Designing an antibody Fv against L-dopachrome isomerase

The target, L-dopachrome isomerase from Bdelloidea: MPYLTVQTNVADSQITNDFLKQLSAKVAQSLGKPETYVAVHVVAGQKLFFSGTNDPAAVMELTSIGLPTNKTASISKEIMSLFEEKLNIQTSRIYIKFTNIAGNMMGWDKGTF

The starting antibody: VH: EVQLVQSGAEVKKPGESLKISCKGSGYISKGTEFGWVRQMPGKGLEWMGDIDPSLGITYYSEKFKVQVTISADKSISTAYLQWSSLKASDTAMYYCARYNVLQSYAYEYWGQGTLVTVSS VL: DIVMTQTPLSLSVTPGQPASISCRSSQSVQYSITFDRLHWYLQKPGQSPQLLIYEADDRYEGVPDRFSGSGSGTDFTLKISRVEAEDVGVYYCMQNVQTSSTFGQGTKVEIK

Computed backbone of the complex, before any changes:
Amino acid sequence: MPYLTVQTNVADSQITNDFLKQLSAKVAQSLGKPETYVAVHVVAGQKLFFSGTNDPAAVMELTSIGLPTNKTASISKEIMSLFEEKLNIQTSRIYIKFTNIAGNMMGWDKGTF
Amino acid sequence: EVQLVQSGAEVKKPGESLKISCKGSGYISKGTEFGWVRQMPGKGLEWMGDIDPSLGITYYSEKFKVQVTISADKSISTAYLQWSSLKASDTAMYYCARYNVLQSYAYEYWGQGTLVTVSS
Amino acid sequence: DIVMTQTPLSLSVTPGQPASISCRSSQSVQYSITFDRLHWYLQKPGQSPQLLIYEADDRYEGVPDRFSGSGSGTDFTLKISRVEAEDVGVYYCMQNVQTSSTFGQGTKVEIK
């Protein structure tokens, strides 16, 4: 179960359905997990300062069961590159917090993983 | 400790039906798939198919698709492999194995095997 | 189906010496840039198979660090840096990048 949350100051209109499709696939690919269990949640138009300015930025949390902790630098690069390419957010203005969780701490379909 | 316990050895005649089982310990985690692997005497491992009890999806090897039925009962954490009409060529060791698509994506746990002997 | 070809099919090793097993696939088993759906198992004599390496290069918990996996796409290698008596058995590569999985033919490792 990968679950990506994104908060960003870019305009809501920049977050298209096509972008969300690409982001969901990227999360699955970068974690080596099936897209079946991926959720992505982007909240745009937020008040966000990074390095003392409101230039385009994002703060993210990626929570996953079985997070490949030895590959978080690679995952960071893959996800940030999509935001740079599609939304023109400099990767130096993106934080991703990685959270590895046990399966029994994530509920789905009336149970846990 | 995760354990996969398979049903006991079977001695059958050609044409008979058979259903063998693989019981996992405790609760089946979401994302778990059970697989069946055949090993003919003196031969290598052959993948037969997988079942995901949570999604209700079964995947078959094309070789075995019409020869066996794979099923599961998630309420008792048990996967099944079934023949409607056994052949002598079905004589083999049958392993069950399981993995979770959110973990290694590989068969982490294996049953002890069920020896099926089919002879006339 | 993706055909998995292992070489050599048999290997006789002096204890303490390295061993190397090749696995080649007929099609790419790459899932993504970082992940290849390629796994290695060991079946010791009279035992069920056991997982050694998953996703090409990740050691499963409890597997000694003398085992390592490498490769990508279609060419993969399992290495044992110093073979021990307990390493005897048949080694299999397996791919599950598609909905249909396949095993290699196996490589029998024996001690001289």
């Amino acid at each position: 179960m990968p679950y990506l949350t994104v908060q960003t100051n870019v305009a809501d209109s920049q977050i298209t359905n096509d972008f969300l499709k690409q982001l969901s696939a990227k999360v699955a690919q970068s974690l080596g997990k099936p897209e079946t269990y991926v959720a992505v949640h982007v909240v745009a138009g937020q008040k966000l300062f990074f390095s003392g300015t409101n230039d385009p930025a994002a703060v993210m949390e990626l929570t996953s069961i079985g997070l490949p902790t030895n590959k978080t630098a690679s995952i960071s690069k893959e996800i940030m590159s999509l935001f740079e390419e599609k939304l023109n957010i400099q990767t130096s203005r993106i934080y991703i917090k990685f959270t590895n969780i046990a399966g029994n701490m994530m509920g789905w379909d009336k149970g846990t993983f | 400790e995760v354990q996969l316990v398979q049903s006991g050895a079977e001695v059958k005649k050609p044409g008979e039906s058979l259903k063998i089982s693989c019981k996992g310990s405790g609760y089946i985690s979401k994302g778990t798939e059970f697989g069946w692997v055949r090993q003919m005497p003196g031969k290598g491992l052959e993948w037969m198919g997988d079942i995901d009890p949570s999604l209700g999806i079964t995947y078959y090897s094309e070789k075995f698709k019409v020869q066996v039925t794979i099923s599961a009962d998630k309420s008792i954490s048990t996967a099944y492999l079934q023949w409607s009409s056994l052949k002598a060529s079905d004589t083999a060791m049958y392993y069950c194995a399981r993995y979770n698509v959110l973990q290694s994506y590989a068969y982490e746990y294996w049953g002890q095997g069920t020896l099926v002997t089919v002879s006339s | 189906d993706i055909v998995m070809t292992q070489t050599p099919l048999s290997l006789s090793v002096t204890p303490g010496q390295p061993a190397s097993i090749s696995c080649r696939s007929s099609q790419s088993v790459q899932y993504s840039i970082t992940f290849d759906r390629l796994h290695w198992y060991l079946q010791k004599p009279g035992q069920s198979p056991q997982l050694l390496i998953y996703e090409a290069d990740d050691r499963y918990e409890g597997v000694p660090d003398r085992f390592s996996g490498s490769g990508s796409g279609t060419d993969f290698t399992l290495k044992i840096s110093r073979v021990e008596a307990e390493d005897v058995g048949v080694y299999y590569c397996m791919q599950n990048v598609q909905t249909s999985s396949t095993f290699g033919q196996g490589t029998k490792v024996e001690i001289k």

All structures and binding effects here are computed, not measured. Numbering runs sequentially along each chain. Antibody residues are marked heavy or light; the rest are the target's.

The heavy chain meets a largely hydrophobic patch formed by target M1, P34, Y37, I65, W108 and F113. The light chain follows the exposed backbone from target Q29 to K33 and reaches a more polar surface around N70, K71, S74 and E78. Each trial modifies the incumbent, the best design so far.

1. Here light Y31F/Q98N/S100T keeps predicted binding about steady, and the incumbent stays. Without its hydroxyl, light 31 loses a hydrogen bond to the target K33 backbone but still rests against G32, suggesting that the bond is dispensable. Light 98 and 100 make no stable contact either way.

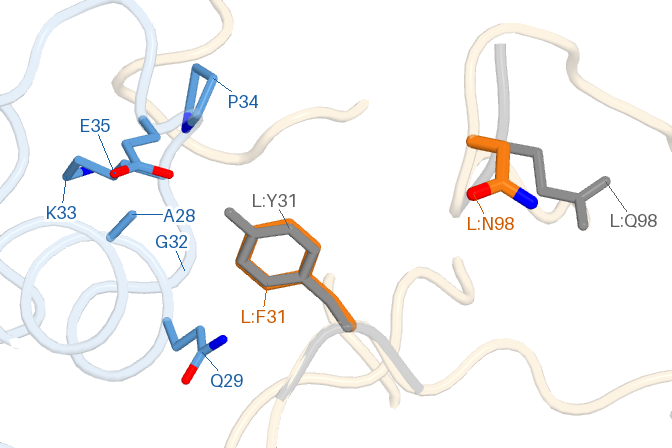
Light Y31F/Q98N near target G32 and K33, with old side chains gray, new ones orange and target residues blue. In every panel, a dashed line is a polar contact in that particular model; the text follows the consensus of the predictions, so the two can differ.

2. Introduced into the incumbent, heavy Q103Y with light D57V produces a predicted loss in binding. Light D57 had a salt bridge to target K71, which valine cannot form, while heavy Q103 only grazed the target. The variant cannot be placed reliably, so the cause is uncertain.

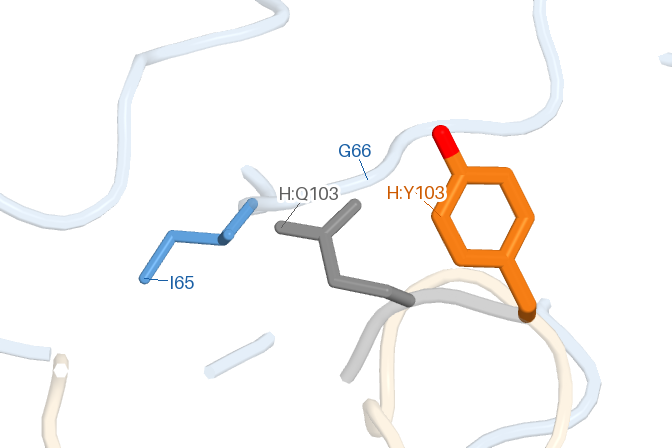
Heavy Q103Y, laid onto the incumbent's pose, near target I65 and G66.

3. The light T34F form is predicted to grip the target more tightly and becomes the incumbent. Threonine's hydrogen bonds to target S74 and E78 give way to a ring lying against S30, K71, S74 and E78. Broader packing probably pays, since even charged side chains offer carbon to lean on. Elsewhere, heavy K30 gains a salt bridge to target D109.

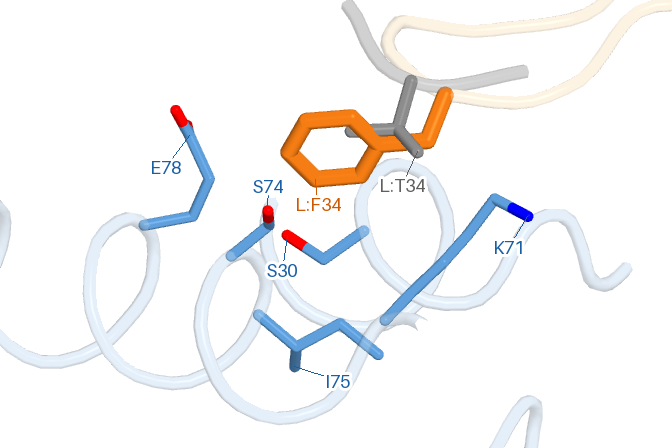
Light T34F among target S30, K71, S74 and E78.

4. Next comes heavy I28S/E33R/D52E. Predicted affinity improves, and all three carry forward. None of these positions had a stable contact. Now heavy S28 hydrogen-bonds to the target T112 backbone and touches F113, replacing contacts from heavy Y27 and S29, while the longer heavy E52 reaches a hydrogen bond with target Y37. Heavy R33 stays unengaged, and heavy K30 loses its salt bridge. No single substitution can take the credit.

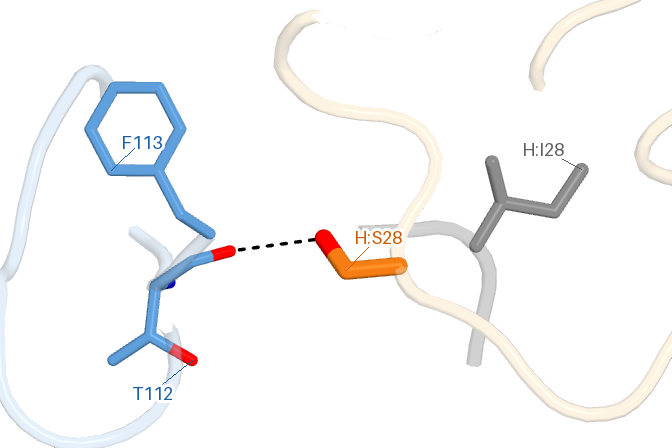
Heavy I28S beside target T112 and F113.

5. Here heavy L102R sharply lowers predicted binding. Leucine nestles among target M1, Y37, I65 and F113. Arginine keeps the backbone hydrogen bond to target K33 but loses both aromatic partners, and its charge probably suits this greasy pocket poorly.

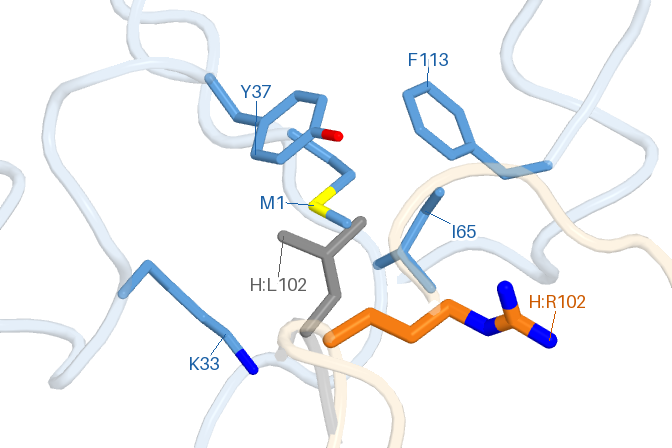
Heavy L102R among target M1, Y37, I65 and F113.

6. Introduced together, heavy L55F/Y99L and light I33S produce a predicted gain and join the incumbent. Heavy 55 gives up target T36 but now sets a ring against Y37 and W108, a plausible aromatic match. Light 33 largely withdraws from target E78, heavy 99 remains unengaged, and heavy K74 gains a salt bridge to target D109. These contributions cannot be separated.

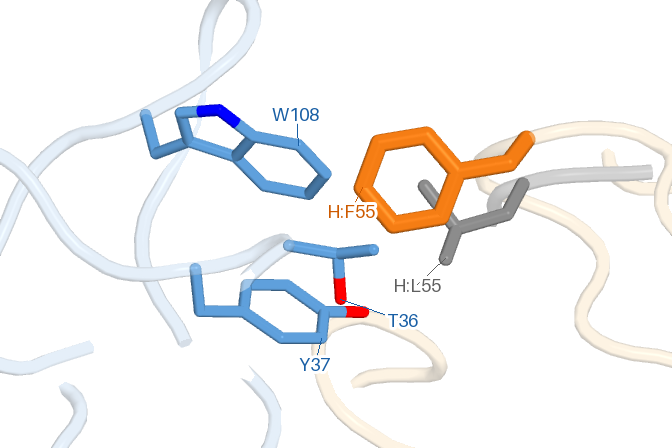
Heavy L55F beside target T36, Y37 and W108.

7. The form with heavy S28T/K30Q and light R37G is predicted to grip far less tightly. Heavy 28 and light 37 lose their hydrogen bonds to the backbone of target T112 and G32, respectively. Heavy Q30 adds bonds to the target W108 and T112 backbone while leaving D109 and G111, apparently too little compensation.

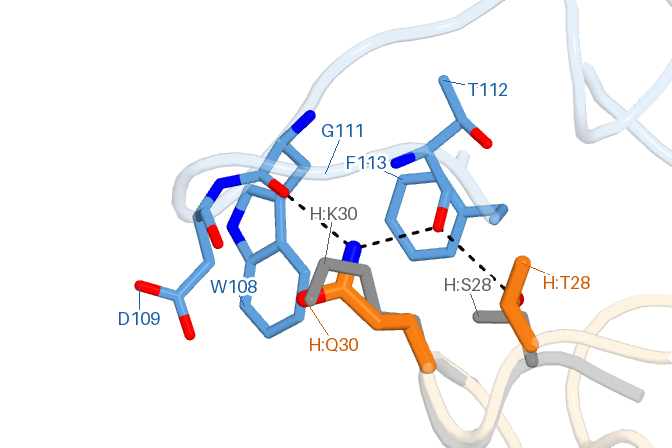
Heavy S28T/K30Q near target W108, T112 and F113.

8. Next is heavy E108D with light D58E. Modelled affinity improves, making this the incumbent. Light D58 has by now lost its starting contacts, and glutamate, one carbon longer, restores the hydrogen bond to target N70 and the salt bridge to K71. That reach is a likely explanation, since heavy 108 has no stable contact, though neither substitution is tested alone.

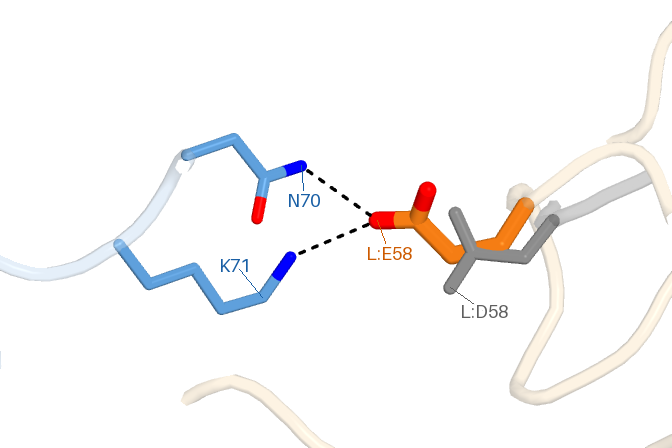
Light D58E beside target N70 and K71.

9. Here heavy L102M with light F35I lowers predicted binding. Methionine stays in the hydrophobic pocket, trading target Y37 for M1. Light F35 had sat against target L31, G32, P68 and K71, whereas isoleucine merely brushes the surface, which may be the greater cost.

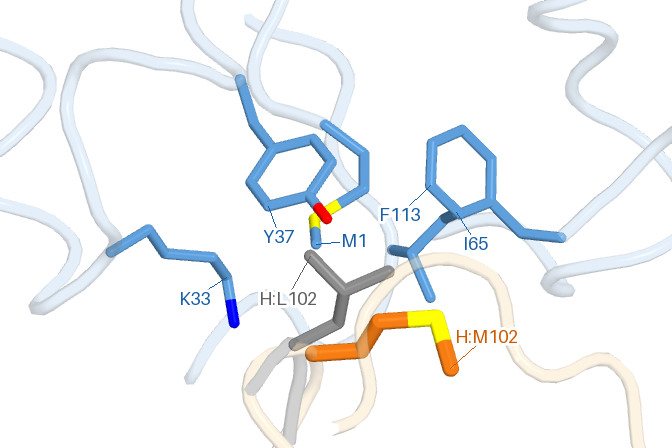
Heavy L102M among target M1, Y37, I65 and F113.

10. Introduced into the incumbent, heavy G31E/Y105W with light Y31S produces a large predicted loss. The substitutions add bulk near target Y37, F113 and P34 and remove the light-chain ring that covered target G32 and K33. Crowding or lost packing could be responsible, but no dependable structure emerges to settle it.

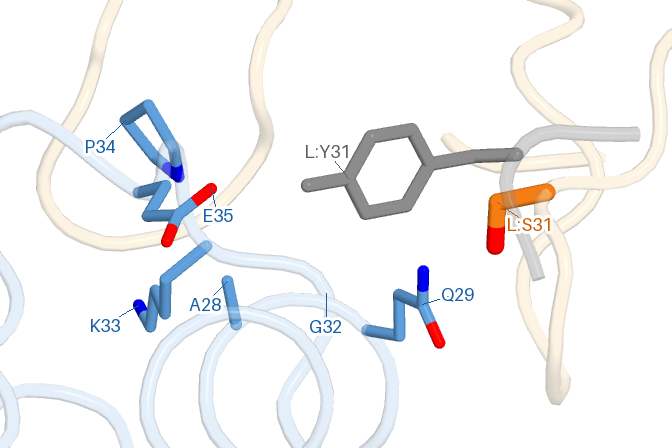
Light Y31S near target G32, K33 and P34.

11. The light R37P form is predicted to grip far less tightly. Arginine's hydrogen bond to the target G32 backbone disappears, as does the bond from light E58 to target N70. Proline cannot donate a hydrogen bond and may also distort the loop.

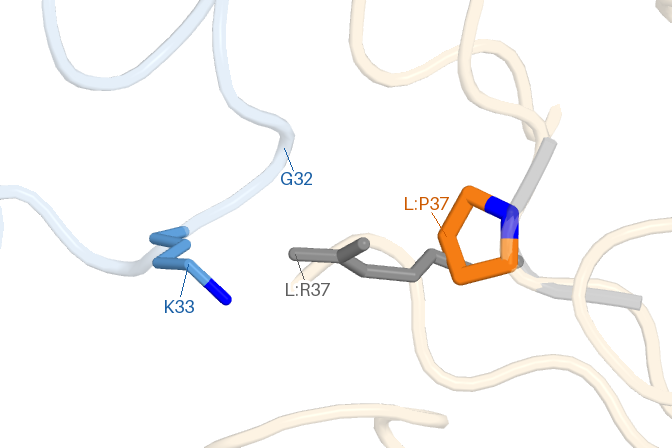
Light R37P near target G32 and K33.

12. Next comes heavy G31M with light S32Y. Computed affinity worsens greatly. Methionine meets target F113, which glycine only skimmed. Tyrosine exchanges serine's hydrogen bond to the target Q29 backbone for bonds to K26 and E78. However, neighboring heavy K30 loses target F113 and light F34 loses target K71, so the added bulk may unsettle both loops.

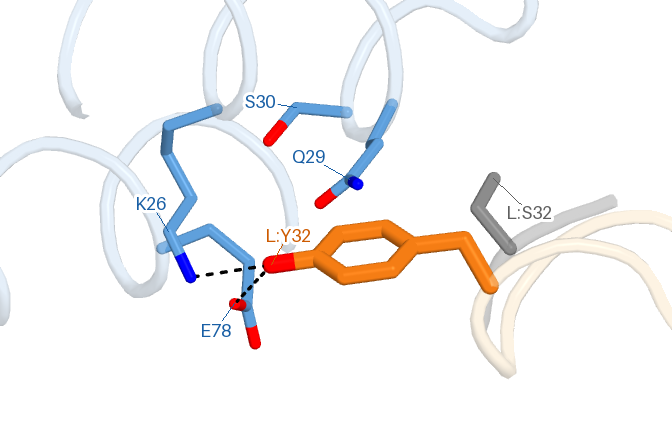
Light S32Y among target K26, Q29, S30 and E78.

13. Here heavy Q103E keeps predicted binding roughly steady, leaving the incumbent in place. Glutamate settles against target G66, which glutamine only grazed, while heavy L102 slips off target Y37. This peripheral position seems to tolerate a charge.

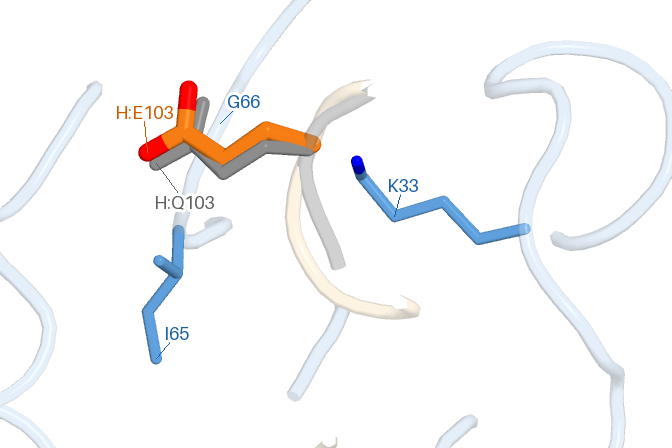
Heavy Q103E near target K33, I65 and G66.

14. Added to the incumbent, heavy S28R with light Y31P/R37K produces a large loss in modelled binding. Heavy R28 still contacts target T112 and F113, and light K37 keeps the bond to target G32. Proline at light 31 abandons target G32 and K33, making it the likeliest cause of the three.

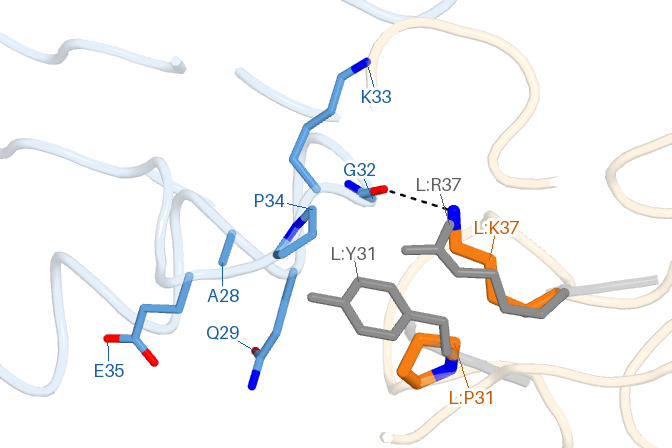
Light Y31P/R37K near target Q29, G32 and K33.

15. The form with heavy F55Y and light F34W/F35S is expected to grip far less tightly. Heavy Y55 and light W34 add hydrogen bonds to the backbone of target T36 and S30, respectively. Light 35 loses all stable contact, however, and light E58 loses its salt bridge. Tryptophan covers some of the vacated surface but apparently cannot replace light F35.

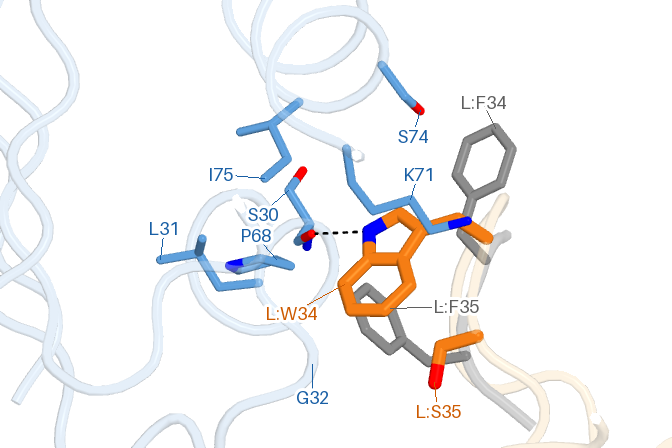
Light F34W/F35S among target S30, L31, P68 and K71.

16. Next is light S33E/F35Y. Predicted affinity worsens. Light E33 replaces a near-idle serine with a negative charge beside target E78, probably causing repulsion. Light Y35 gains a bond to the target S30 backbone but loses P68, so either substitution could contribute.

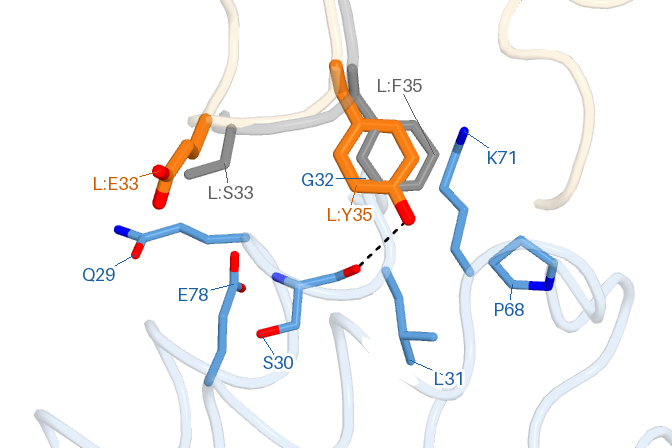
Light S33E/F35Y near target S30, P68 and E78.

17. Here heavy F55W with light R37S sharply lowers predicted binding. Tryptophan retains target Y37 and W108, adding contact with T36 and a hydrogen bond to Y37. Serine loses the bond to target G32, as glycine and proline did, which points toward light 37 without clearing the tryptophan.

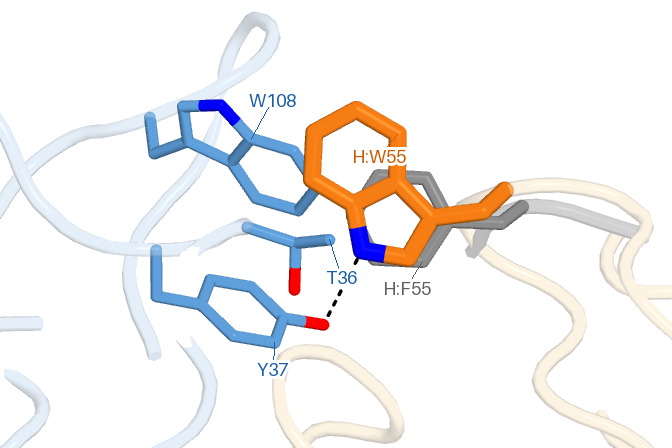
Heavy F55W beside target T36, Y37 and W108.

The best design comes from trial 8 and carries heavy I28S/E33R/D52E/L55F/Y99L/E108D and light I33S/T34F/D58E. Its interface is confidently modelled, and its predicted binding is far better than at the start.

Its sequence: VH: EVQLVQSGAEVKKPGESLKISCKGSGYSSKGTRFGWVRQMPGKGLEWMGDIEPSFGITYYSEKFKVQVTISADKSISTAYLQWSSLKASDTAMYYCARLNVLQSYAYDYWGQGTLVTVSS VL: DIVMTQTPLSLSVTPGQPASISCRSSQSVQYSSFFDRLHWYLQKPGQSPQLLIYEADERYEGVPDRFSGSGSGTDFTLKISRVEAEDVGVYYCMQNVQTSSTFGQGTKVEIK

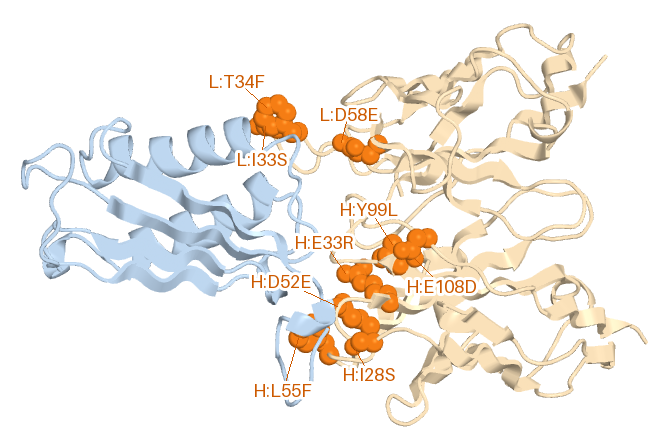
The final complex, with the target pale blue, the antibody pale orange and substituted side chains as orange spheres.

The predictions favor hydrophobic packing supported by hydrogen bonds to the target's backbone. On the heavy side, that means leucine at heavy 102 against target Y37, I65 and F113, phenylalanine at heavy 55 against target Y37 and W108, and heavy V101 and Y105 over target P34. Heavy K30 lies along the target W108 loop, while heavy S28 and E52 supply hydrogen bonds.

On the light side, they favor an aromatic ring at light 31, phenylalanines at light 34 and 35, a small serine at light 32, arginine at light 37 reaching target G32, and glutamate at light 58 reaching target N70 and K71. Many of these preferences rest on grouped substitutions. The predictions disfavor arginine in the hydrophobic pocket, loss of the rings at light 31 or 35, short side chains at light 37, bulk at heavy 31 and light 32 together, and probably an acid beside target E78.